Engineer: How does a small protein grip a mostly helical surface where greasy side chains lie among glutamines, arginines and glutamates? Our target is an Rpn family recombination-promoting nuclease/putative transposase from Spirochaetales.

Target sequence: MNYQYLTKEQEQQLALEEKWEKATLANNFIFYKVMRHHLDACKHLIEMLLKIEIEKMEMHNEEVIEIDFDSKGIRLDVFVKDKNKMYDIELQATDTKELPERSRYYQALMDLDTLKSGQTYKELKDSHIIFICLDDIFKKELPVYTFEYICEEDGKTKLNDRAIKHFFIAETCARMIEDEEIRSFFQFLISNKPSNEYTADLDKYVFDAKHNMQWRVQYMTWERQRAYDLEAGIAIGEKRGEHNKAVENAKNFLREGDSPEKIARCVGLSLEEVQKLAEEVQAQRK

Starting 63-residue minibinder: MSQNDMTEEELLNELLSFTPKISKLPEEKQKADILSLYRLFGGTLSDEEFMKKADEFFARKRQ

The two are predicted to dock like this:
Amino acid sequence: MNYQYLTKEQEQQLALEEKWEKATLANNFIFYKVMRHHLDACKHLIEMLLKIEIEKMEMHNEEVIEIDFDSKGIRLDVFVKDKNKMYDIELQATDTKELPERSRYYQALMDLDTLKSGQTYKELKDSHIIFICLDDIFKKELPVYTFEYICEEDGKTKLNDRAIKHFFIAETCARMIEDEEIRSFFQFLISNKPSNEYTADLDKYVFDAKHNMQWRVQYMTWERQRAYDLEAGIAIGEKRGEHNKAVENAKNFLREGDSPEKIARCVGLSLEEVQKLAEEVQAQRK
Amino acid sequence: MSQNDMTEEELLNELLSFTPKISKLPEEKQKADILSLYRLFGGTLSDEEFMKKADEFFARKRQ
Repeated sequence: MNYQYLTKEQEQQLALEEKWEKATLANNFIFYKVMRHHLDACKHLIEMLLKIEIEKMEMHNEEVIEIDFDSKGIRLDVFVKDKNKMYDIELQATDTKELPERSRYYQALMDLDTLKSGQTYKELKDSHIIFICLDDIFKKELPVYTFEYICEEDGKTKLNDRAIKHFFIAETCARMIEDEEIRSFFQFLISNKPSNEYTADLDKYVFDAKHNMQWRVQYMTWERQRAYDLEAGIAIGEKRGEHNKAVENAKNFLREGDSPEKIARCVGLSLEEVQKLAEEVQAQRK
Repeated sequence: MSQNDMTEEELLNELLSFTPKISKLPEEKQKADILSLYRLFGGTLSDEEFMKKADEFFARKRQ
């Protein structure tokens, strides 16, 4: 079969089918489904990564969007709460160049969700956002980067606002992190080869997820919507560029004294838009 | 691994219930996309029958 004659949509769909068939825990949809549907595995992962013990942990359906196509690039979230703490854990397959800013935005949303009117700020929960990154976005070859605010003037006084960001770099952790259980998890994430009881359980959960036909349908739906949103965003950007150029040309013609009616016709803007621009050009002279 | 683990009705209901949760497309575009996925997964309703069911679903959602 010569695939040169497939439509663009058909080619995209075939690529998605191949991606699903090759998917491992390193796929963010698989990661989300496994962790959301196996709360004990999610709890153990957080306990292992942060070296803490969580007594009682809840997965919140209202606070976790199962799939989010927000144009701000929100990924599938595993948002869980302990009595006094909250955790968001995410898998980041590629460096989107926005991950630090997204970490700030997500933690703000977590705070808004947990602090209600009438509560004091002391009632904020300790906030942990955990990124499992396949790329080292900081390029310092550390297995883990942990961030909290430090006073700039002395370089050591901590703000202690109880908001912490954790970045685990998958390949570096798999190669050199000292904790054997953490190293084994990241080796599994990279190679898809289990090596202990926990990764054997995860391997089984990934297998079950890939054989869930409802989740396969959801994945294909989600990926096609993402592809459409990307195409729509490109088209909007092209329209905005055309509009911005038309606005700039209209302002130049207005400065030359051309009539708004002629300008609207020639540059492809509405008469109302050109008349508003005329007011703006006149105001700027003042 | 069988593509027929879902019945026709299960497939239709999954697509119609899930797509509106995640989509920002206009309704007519959503219906077209769901039809495309329905065919991909081996759905057998005619286009007219499918669109009738989709229309009924989206009418209920607007209530």

Analyst: It has to cover nonpolar patches without stranding the polar groups beside them. Every structure here, and every gain, loss or lack of change, is a computational estimate rather than a measurement.

Engineer: Take Q3M/I22L, in the binder's opening loop and first helix.

Analyst: Predicted binding is much weaker, and the mutant cannot be placed reliably. Binder Gln3 has no consistent partner, whereas Ile22 rests against target Thr221 and Trp222. Leucine branches farther from the backbone and may fit there poorly, but the two mutations aren't separated.

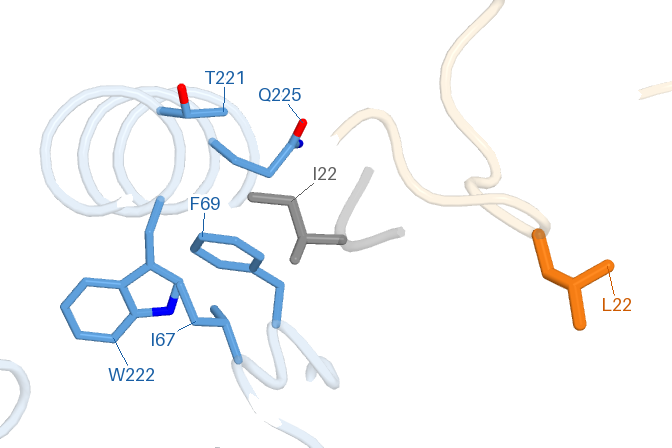
I22L laid onto the earlier design's pose near target Thr221, Trp222 and Gln225, with the old side chain gray, the new one orange and target residues blue. Dashes in these pictures mark polar contacts in a single prediction; the text goes by what most predictions agree on, which may be fewer bonds.

Engineer: What about S36T, in the second helix?

Analyst: It scores above the start and becomes the incumbent. Binder Ser36 hydrogen-bonds to target Glu9 and Arg224; threonine gives up those bonds and leans against Glu9. Its extra methyl group may offer a fit worth more than polar bonds that water can also supply.

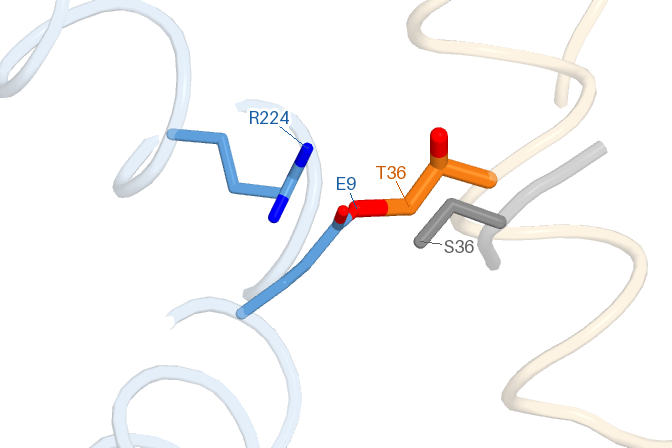
S36T with target Glu9 and Arg224.

Engineer: And M6K, in the opening loop?

Analyst: That is a large predicted loss, with no dependable binding mode. Binder Met6 lies against target Met213. Lysine is similarly long and flexible, but its charge probably makes it a poor neighbor for that nonpolar side chain.

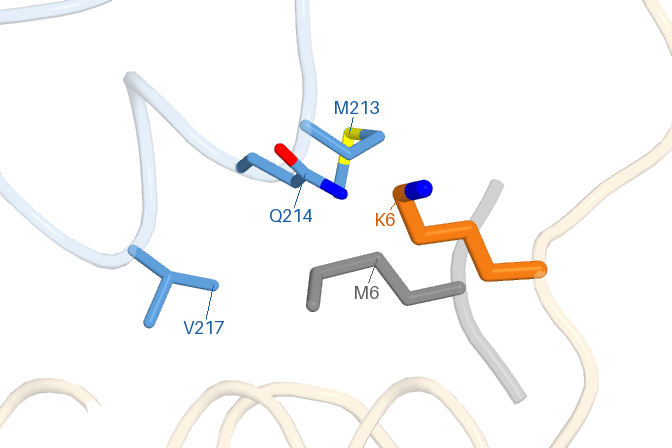
M6K with target Met213, Gln214 and Val217.

Engineer: How does M6L/E14F compare?

Analyst: It scores below the incumbent. Binder Leu6 still meets target Met213, and Phe14 covers Met213, Gln214 and Val217, but Glu14's hydrogen bonds to target Gln214 and Gln218 are gone. The binder also moves, pulling Leu11 off target Val217. Phenylalanine's lack of a polar group could matter, though either mutation may be responsible.

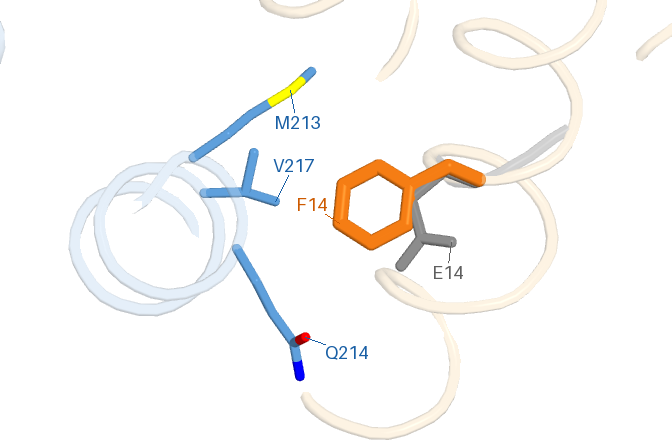
E14F with target Met213, Gln214 and Val217, the old binder laid onto the new pose.

Engineer: What does D33Y do in the second helix?

Analyst: It is predicted to destabilize the complex severely, leaving the binder's position uncertain. Binder Asp33 forms a salt bridge with target Arg224 and hydrogen bonds with Gln225 and Tyr228. A bulky, neutral ring presumably cannot replace a compact carboxylate among those partners.

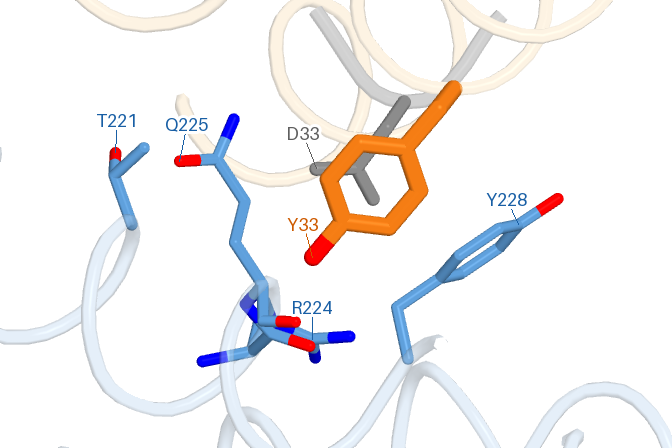
D33Y with target Arg224, Gln225 and Tyr228.

Engineer: Take F18L/L37K, one in each of those helices.

Analyst: The pair is computed to be highly unfavorable, and no trustworthy pose emerges. Binder Phe18 touches target Ile65, Gln218 and Thr221, while Leu37 touches Thr221 and Arg224. Losing the ring may leave a gap, and lysine may bring positive charge too near the arginine.

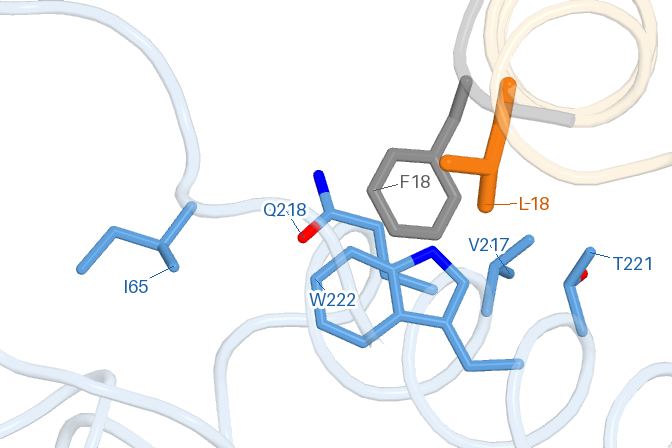
F18L with target Ile65, Gln218 and Thr221.

Engineer: What about F18Y/L25G?

Analyst: Predicted binding is far weaker, again without a credible placement. Tyrosine adds a hydroxyl to the ring at binder position 18. Glycine removes the side chain that meets target Tyr228 and probably loosens the loop after the first helix. This mutant alone cannot divide the blame.

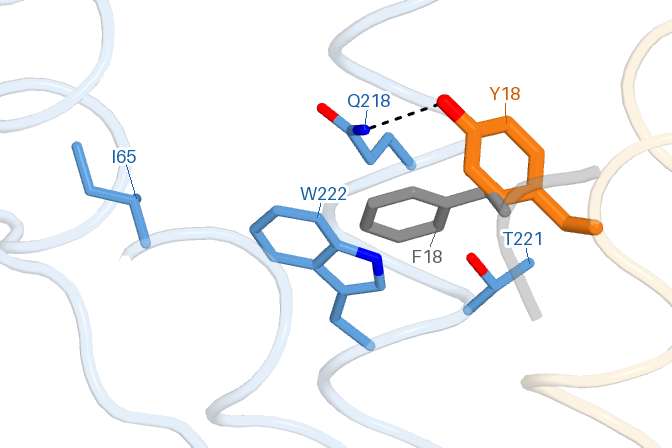
F18Y with target Ile65, Gln218, Thr221 and Trp222.

Engineer: And T19F/I22T, both in the first helix?

Analyst: They bring a large predicted loss. Binder Phe19 contacts target Thr221, as threonine does. But where Ile22 nestles among target Ile65, Ile74, Thr221, Trp222 and Gln225, Thr22 only grazes the surface. Binder Ser23 and Leu25 also lose target Gln225 and Tyr228, respectively. A polar residue may suit that largely nonpolar niche badly, though the new ring could contribute.

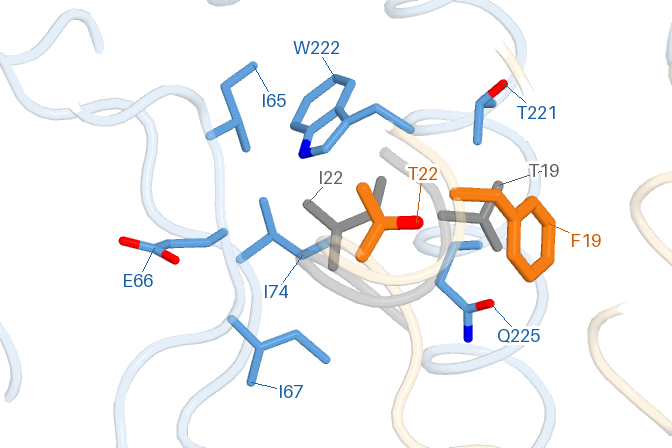
I22T and T19F with target Ile65, Ile74, Thr221, Trp222 and Gln225.

Engineer: How does D33E fare?

Analyst: It scores below the incumbent. Binder Glu33 keeps the salt bridge to target Arg224 but loses aspartate's hydrogen bonds to Gln225 and Tyr228. The extra methylene probably misplaces the carboxylate, so reach seems to matter as well as charge.

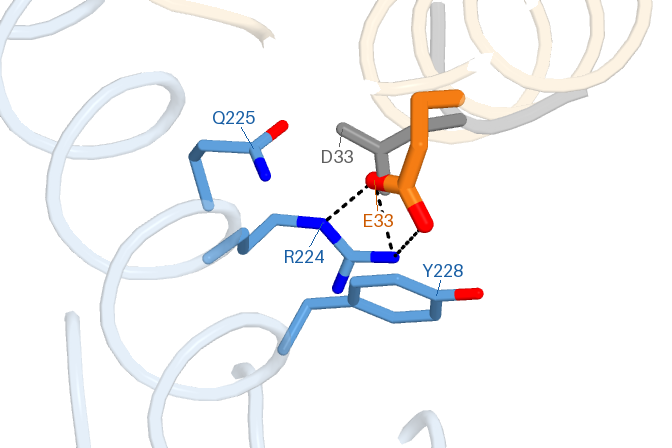
D33E with target Arg224, Gln225 and Tyr228.

Engineer: What happens with S17T/F41L?

Analyst: Predicted binding is stronger, and both mutations join the incumbent. Binder position 17 has no lasting partner either way. Phe41 spans target Met213, Val217 and Met220, while Leu41 meets only Met220. Elsewhere, binder Leu40 gains target Gln10, and Ile22 trades target Ile65 for Phe69. These contacts don't clearly explain the gain.

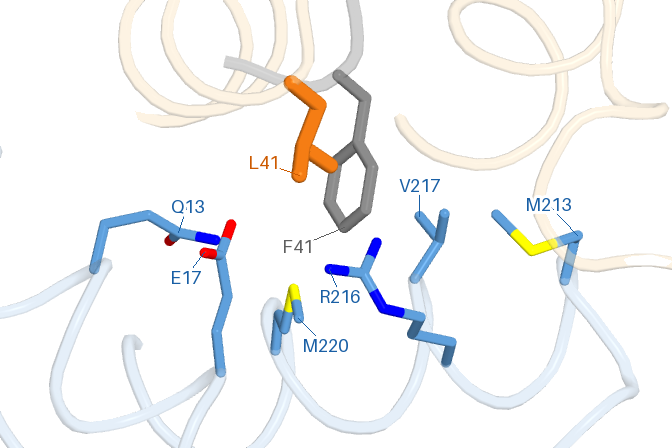
F41L with target Met213, Val217 and Met220.

Engineer: Take E14Y/S23Y, in the first helix and the loop after it.

Analyst: This is computed to be favorable, and both carry forward. Binder Tyr14 keeps glutamate's contacts with target Gln214 and Val217 and, unlike phenylalanine, its hydrogen bond to Gln218. Tyr23 replaces serine's hydrogen bond to target Gln225 with broader coverage of Thr221, Arg224 and Gln225. The binder resettles, and its Asp5 bonds to the backbone of target Met213. Tyrosine's combination of ring and hydroxyl plausibly suits this mixed surface, but neither mutation is isolated.

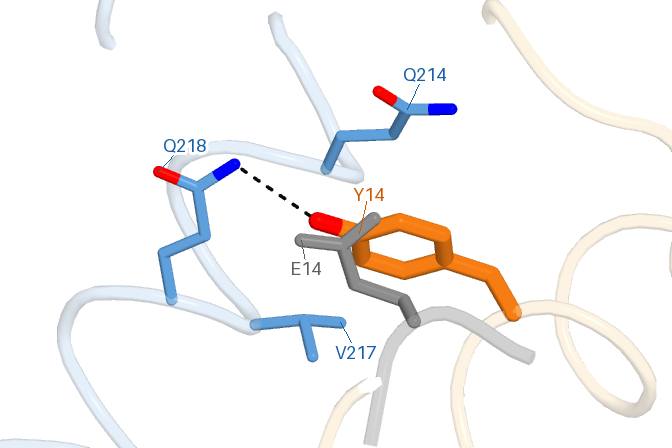
E14Y with target Gln214, Val217 and Gln218.

Engineer: What about Q3G/Y23F/L37M/L40N?

Analyst: Together they give a predicted loss. Gly3 drops the binder's faint contact with target His211, Phe23 retains tyrosine's partners, and Met37 adds target Arg224 to Met220. Binder Asn40 hydrogen-bonds to target Gln13 but abandons leucine's contacts with target Met1 and Leu14, and binder Asp33 loses Gln13. The uncovered nonpolar patch is one plausible cause.

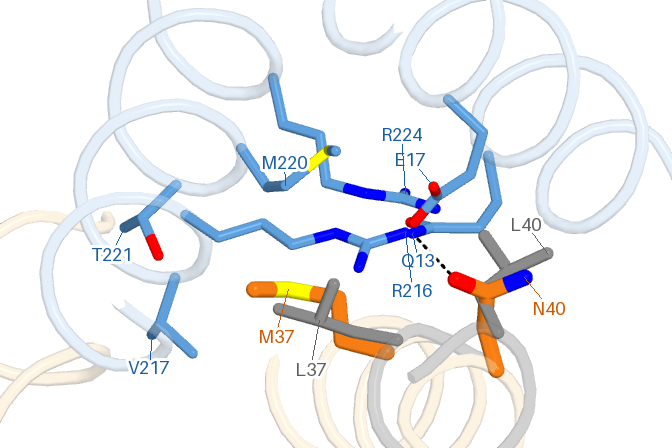
L40N and L37M with target Gln13, Met220 and Arg224.

Engineer: And D5E/Y14E/Y23Q/K24R?

Analyst: That mutant scores far below the incumbent. Binder Glu5 loses aspartate's bond to the target Met213 backbone, and Gln23 keeps only target Gln225 of tyrosine's partners. Arg24 meets target Phe69, giving up the backbone bond from Lys24 to target Gln225. Binder Glu14 preserves tyrosine's contacts. The whole binder moves, so the damage may be spread across several positions.

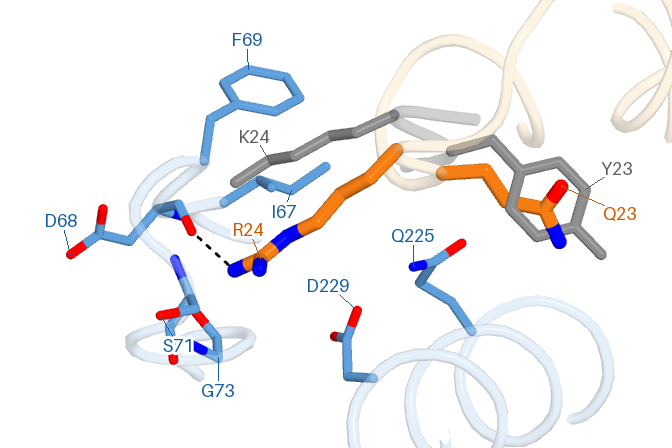
K24R and Y23Q with target Phe69 and Gln225, the old binder laid onto the new pose.

Engineer: How about M1R/L25G?

Analyst: It is predicted to destabilize the complex greatly. The binder's first residue has no regular partner before or after, while Gly25 forfeits leucine's contact with target Tyr228. Nearby, binder Ile22 and Tyr23 slip off target Trp222 and Gln225. Both mutants carrying L25G fare badly, suggesting that this loop needs a side chain there.

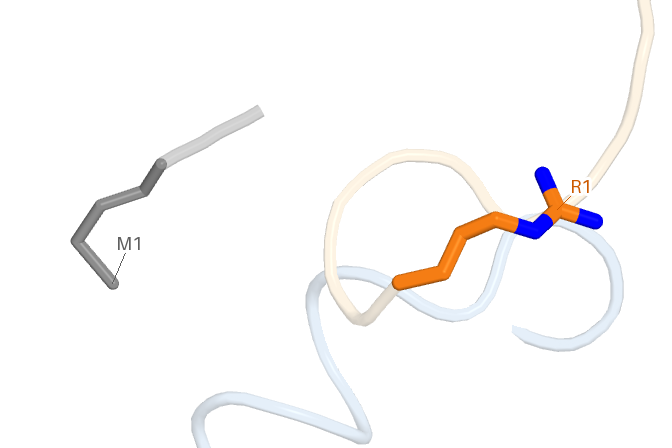
M1R, the old binder laid onto the new pose, with no target residue close enough to draw.

Engineer: What does F18Y/I22V/L25I/K53I do?

Analyst: It yields a predicted gain, and all four enter the incumbent. Binder Tyr18 stays on target Gln218, leaves Thr221 and hydrogen-bonds to Trp222. Val22 keeps target Thr221 and Trp222 and adds Gln225; like isoleucine, and unlike leucine or threonine, it is both nonpolar and branched next to the backbone. Binder Ile25 holds target Tyr228, while position 53, in the third helix, stays out of contact. No single mutation earns the credit, but Tyr18 is tolerated here, which casts more suspicion on glycine in F18Y/L25G.

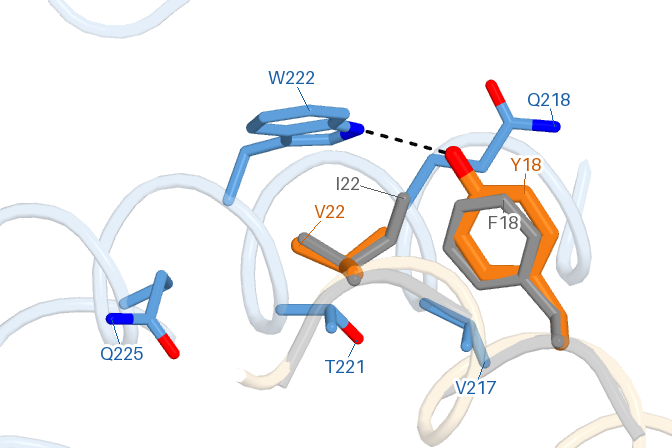
F18Y and I22V with target Gln218, Thr221, Trp222 and Gln225.

Engineer: Take D33Y/L41V.

Analyst: Predicted binding is much weaker, with no reliable arrangement of the complex. Binder Asp33 links target Gln13, Arg224 and Tyr228, and Leu41 touches target Met213 and Arg216. Valine may be too short, but D33Y alone causes a similar collapse earlier and could suffice.

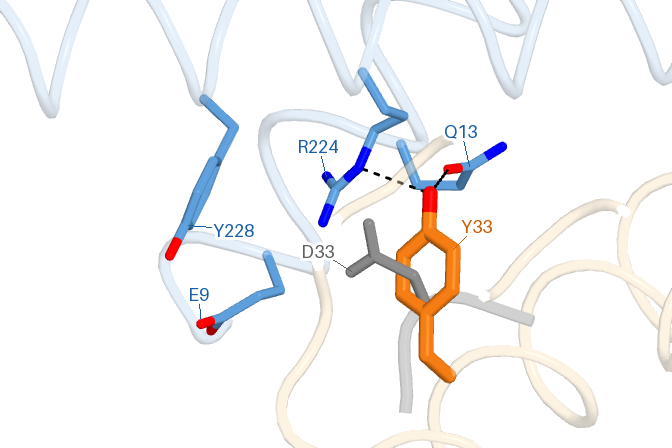
D33Y with target Gln13, Arg224 and Tyr228.

Engineer: And Y14E/T36S, restoring two starting residues?

Analyst: This is computed to be strongly unfavorable. Binder Glu14 stays on target Gln214 and Val217 but lacks tyrosine's bond to Gln218. Ser36 loses threonine's contacts with target Gln10 and Gln13 and merely brushes Arg224. Binder Asp5 and Leu11 also release target Met213. That fits the earlier advantage of threonine, though both reversals may contribute.

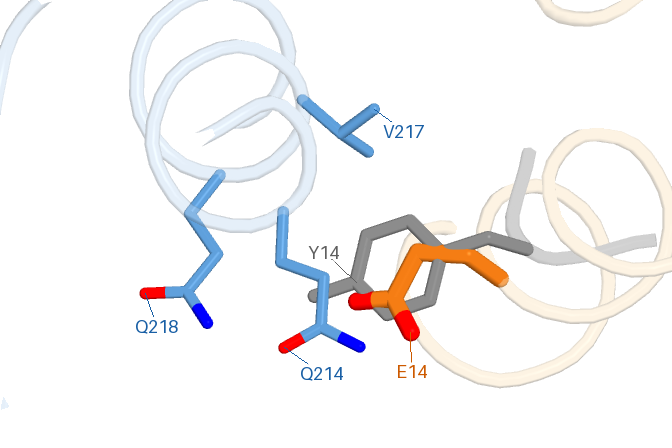
Y14E with target Gln214, Val217 and Gln218.

Engineer: Which design is best overall?

Analyst: The incumbent, carrying E14Y/S17T/F18Y/I22V/S23Y/L25I/S36T/F41L/K53I. It scores far above the start, and its interface is predicted with confidence.

Final sequence: MSQNDMTEEELLNYLLTYTPKVYKIPEEKQKADILTLYRLLGGTLSDEEFMKIADEFFARKRQ

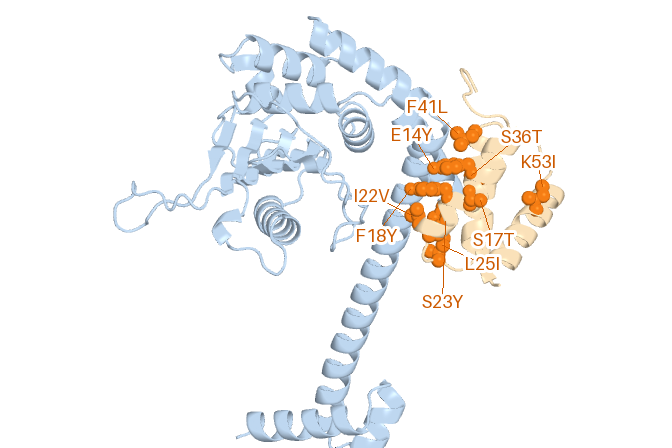
The whole final complex, with the target pale blue, the binder pale orange and side chains that differ from the start as orange spheres.

Engineer: So what does this target want from a binder?

Analyst: The predictions favor nonpolar coverage with precisely placed polar groups. Mutations made singly support an uncharged, greasy residue at binder position 6 against target Met213, aspartate at 33 beside target Arg224 and Tyr228, and threonine at 36, which ends up against target Gln10 and Gln13.

Combined mutations give less certain support to binder Tyr14 and Tyr18, bonding to target Gln218 and Trp222, and to a ring at 23 over target Thr221, Arg224 and Gln225. They also favor valine or isoleucine at 22 by target Trp222, leucine or isoleucine at 25 on target Tyr228, and leucines at 37, 40 and 41 against the target's methionines.

The predictions disfavor lysine at binder position 6 and a longer or aromatic residue at 33. Glycine at 25, leucine or threonine at 22, lysine at 37 and asparagine at 40 are also suspect, though each appears only alongside other mutations.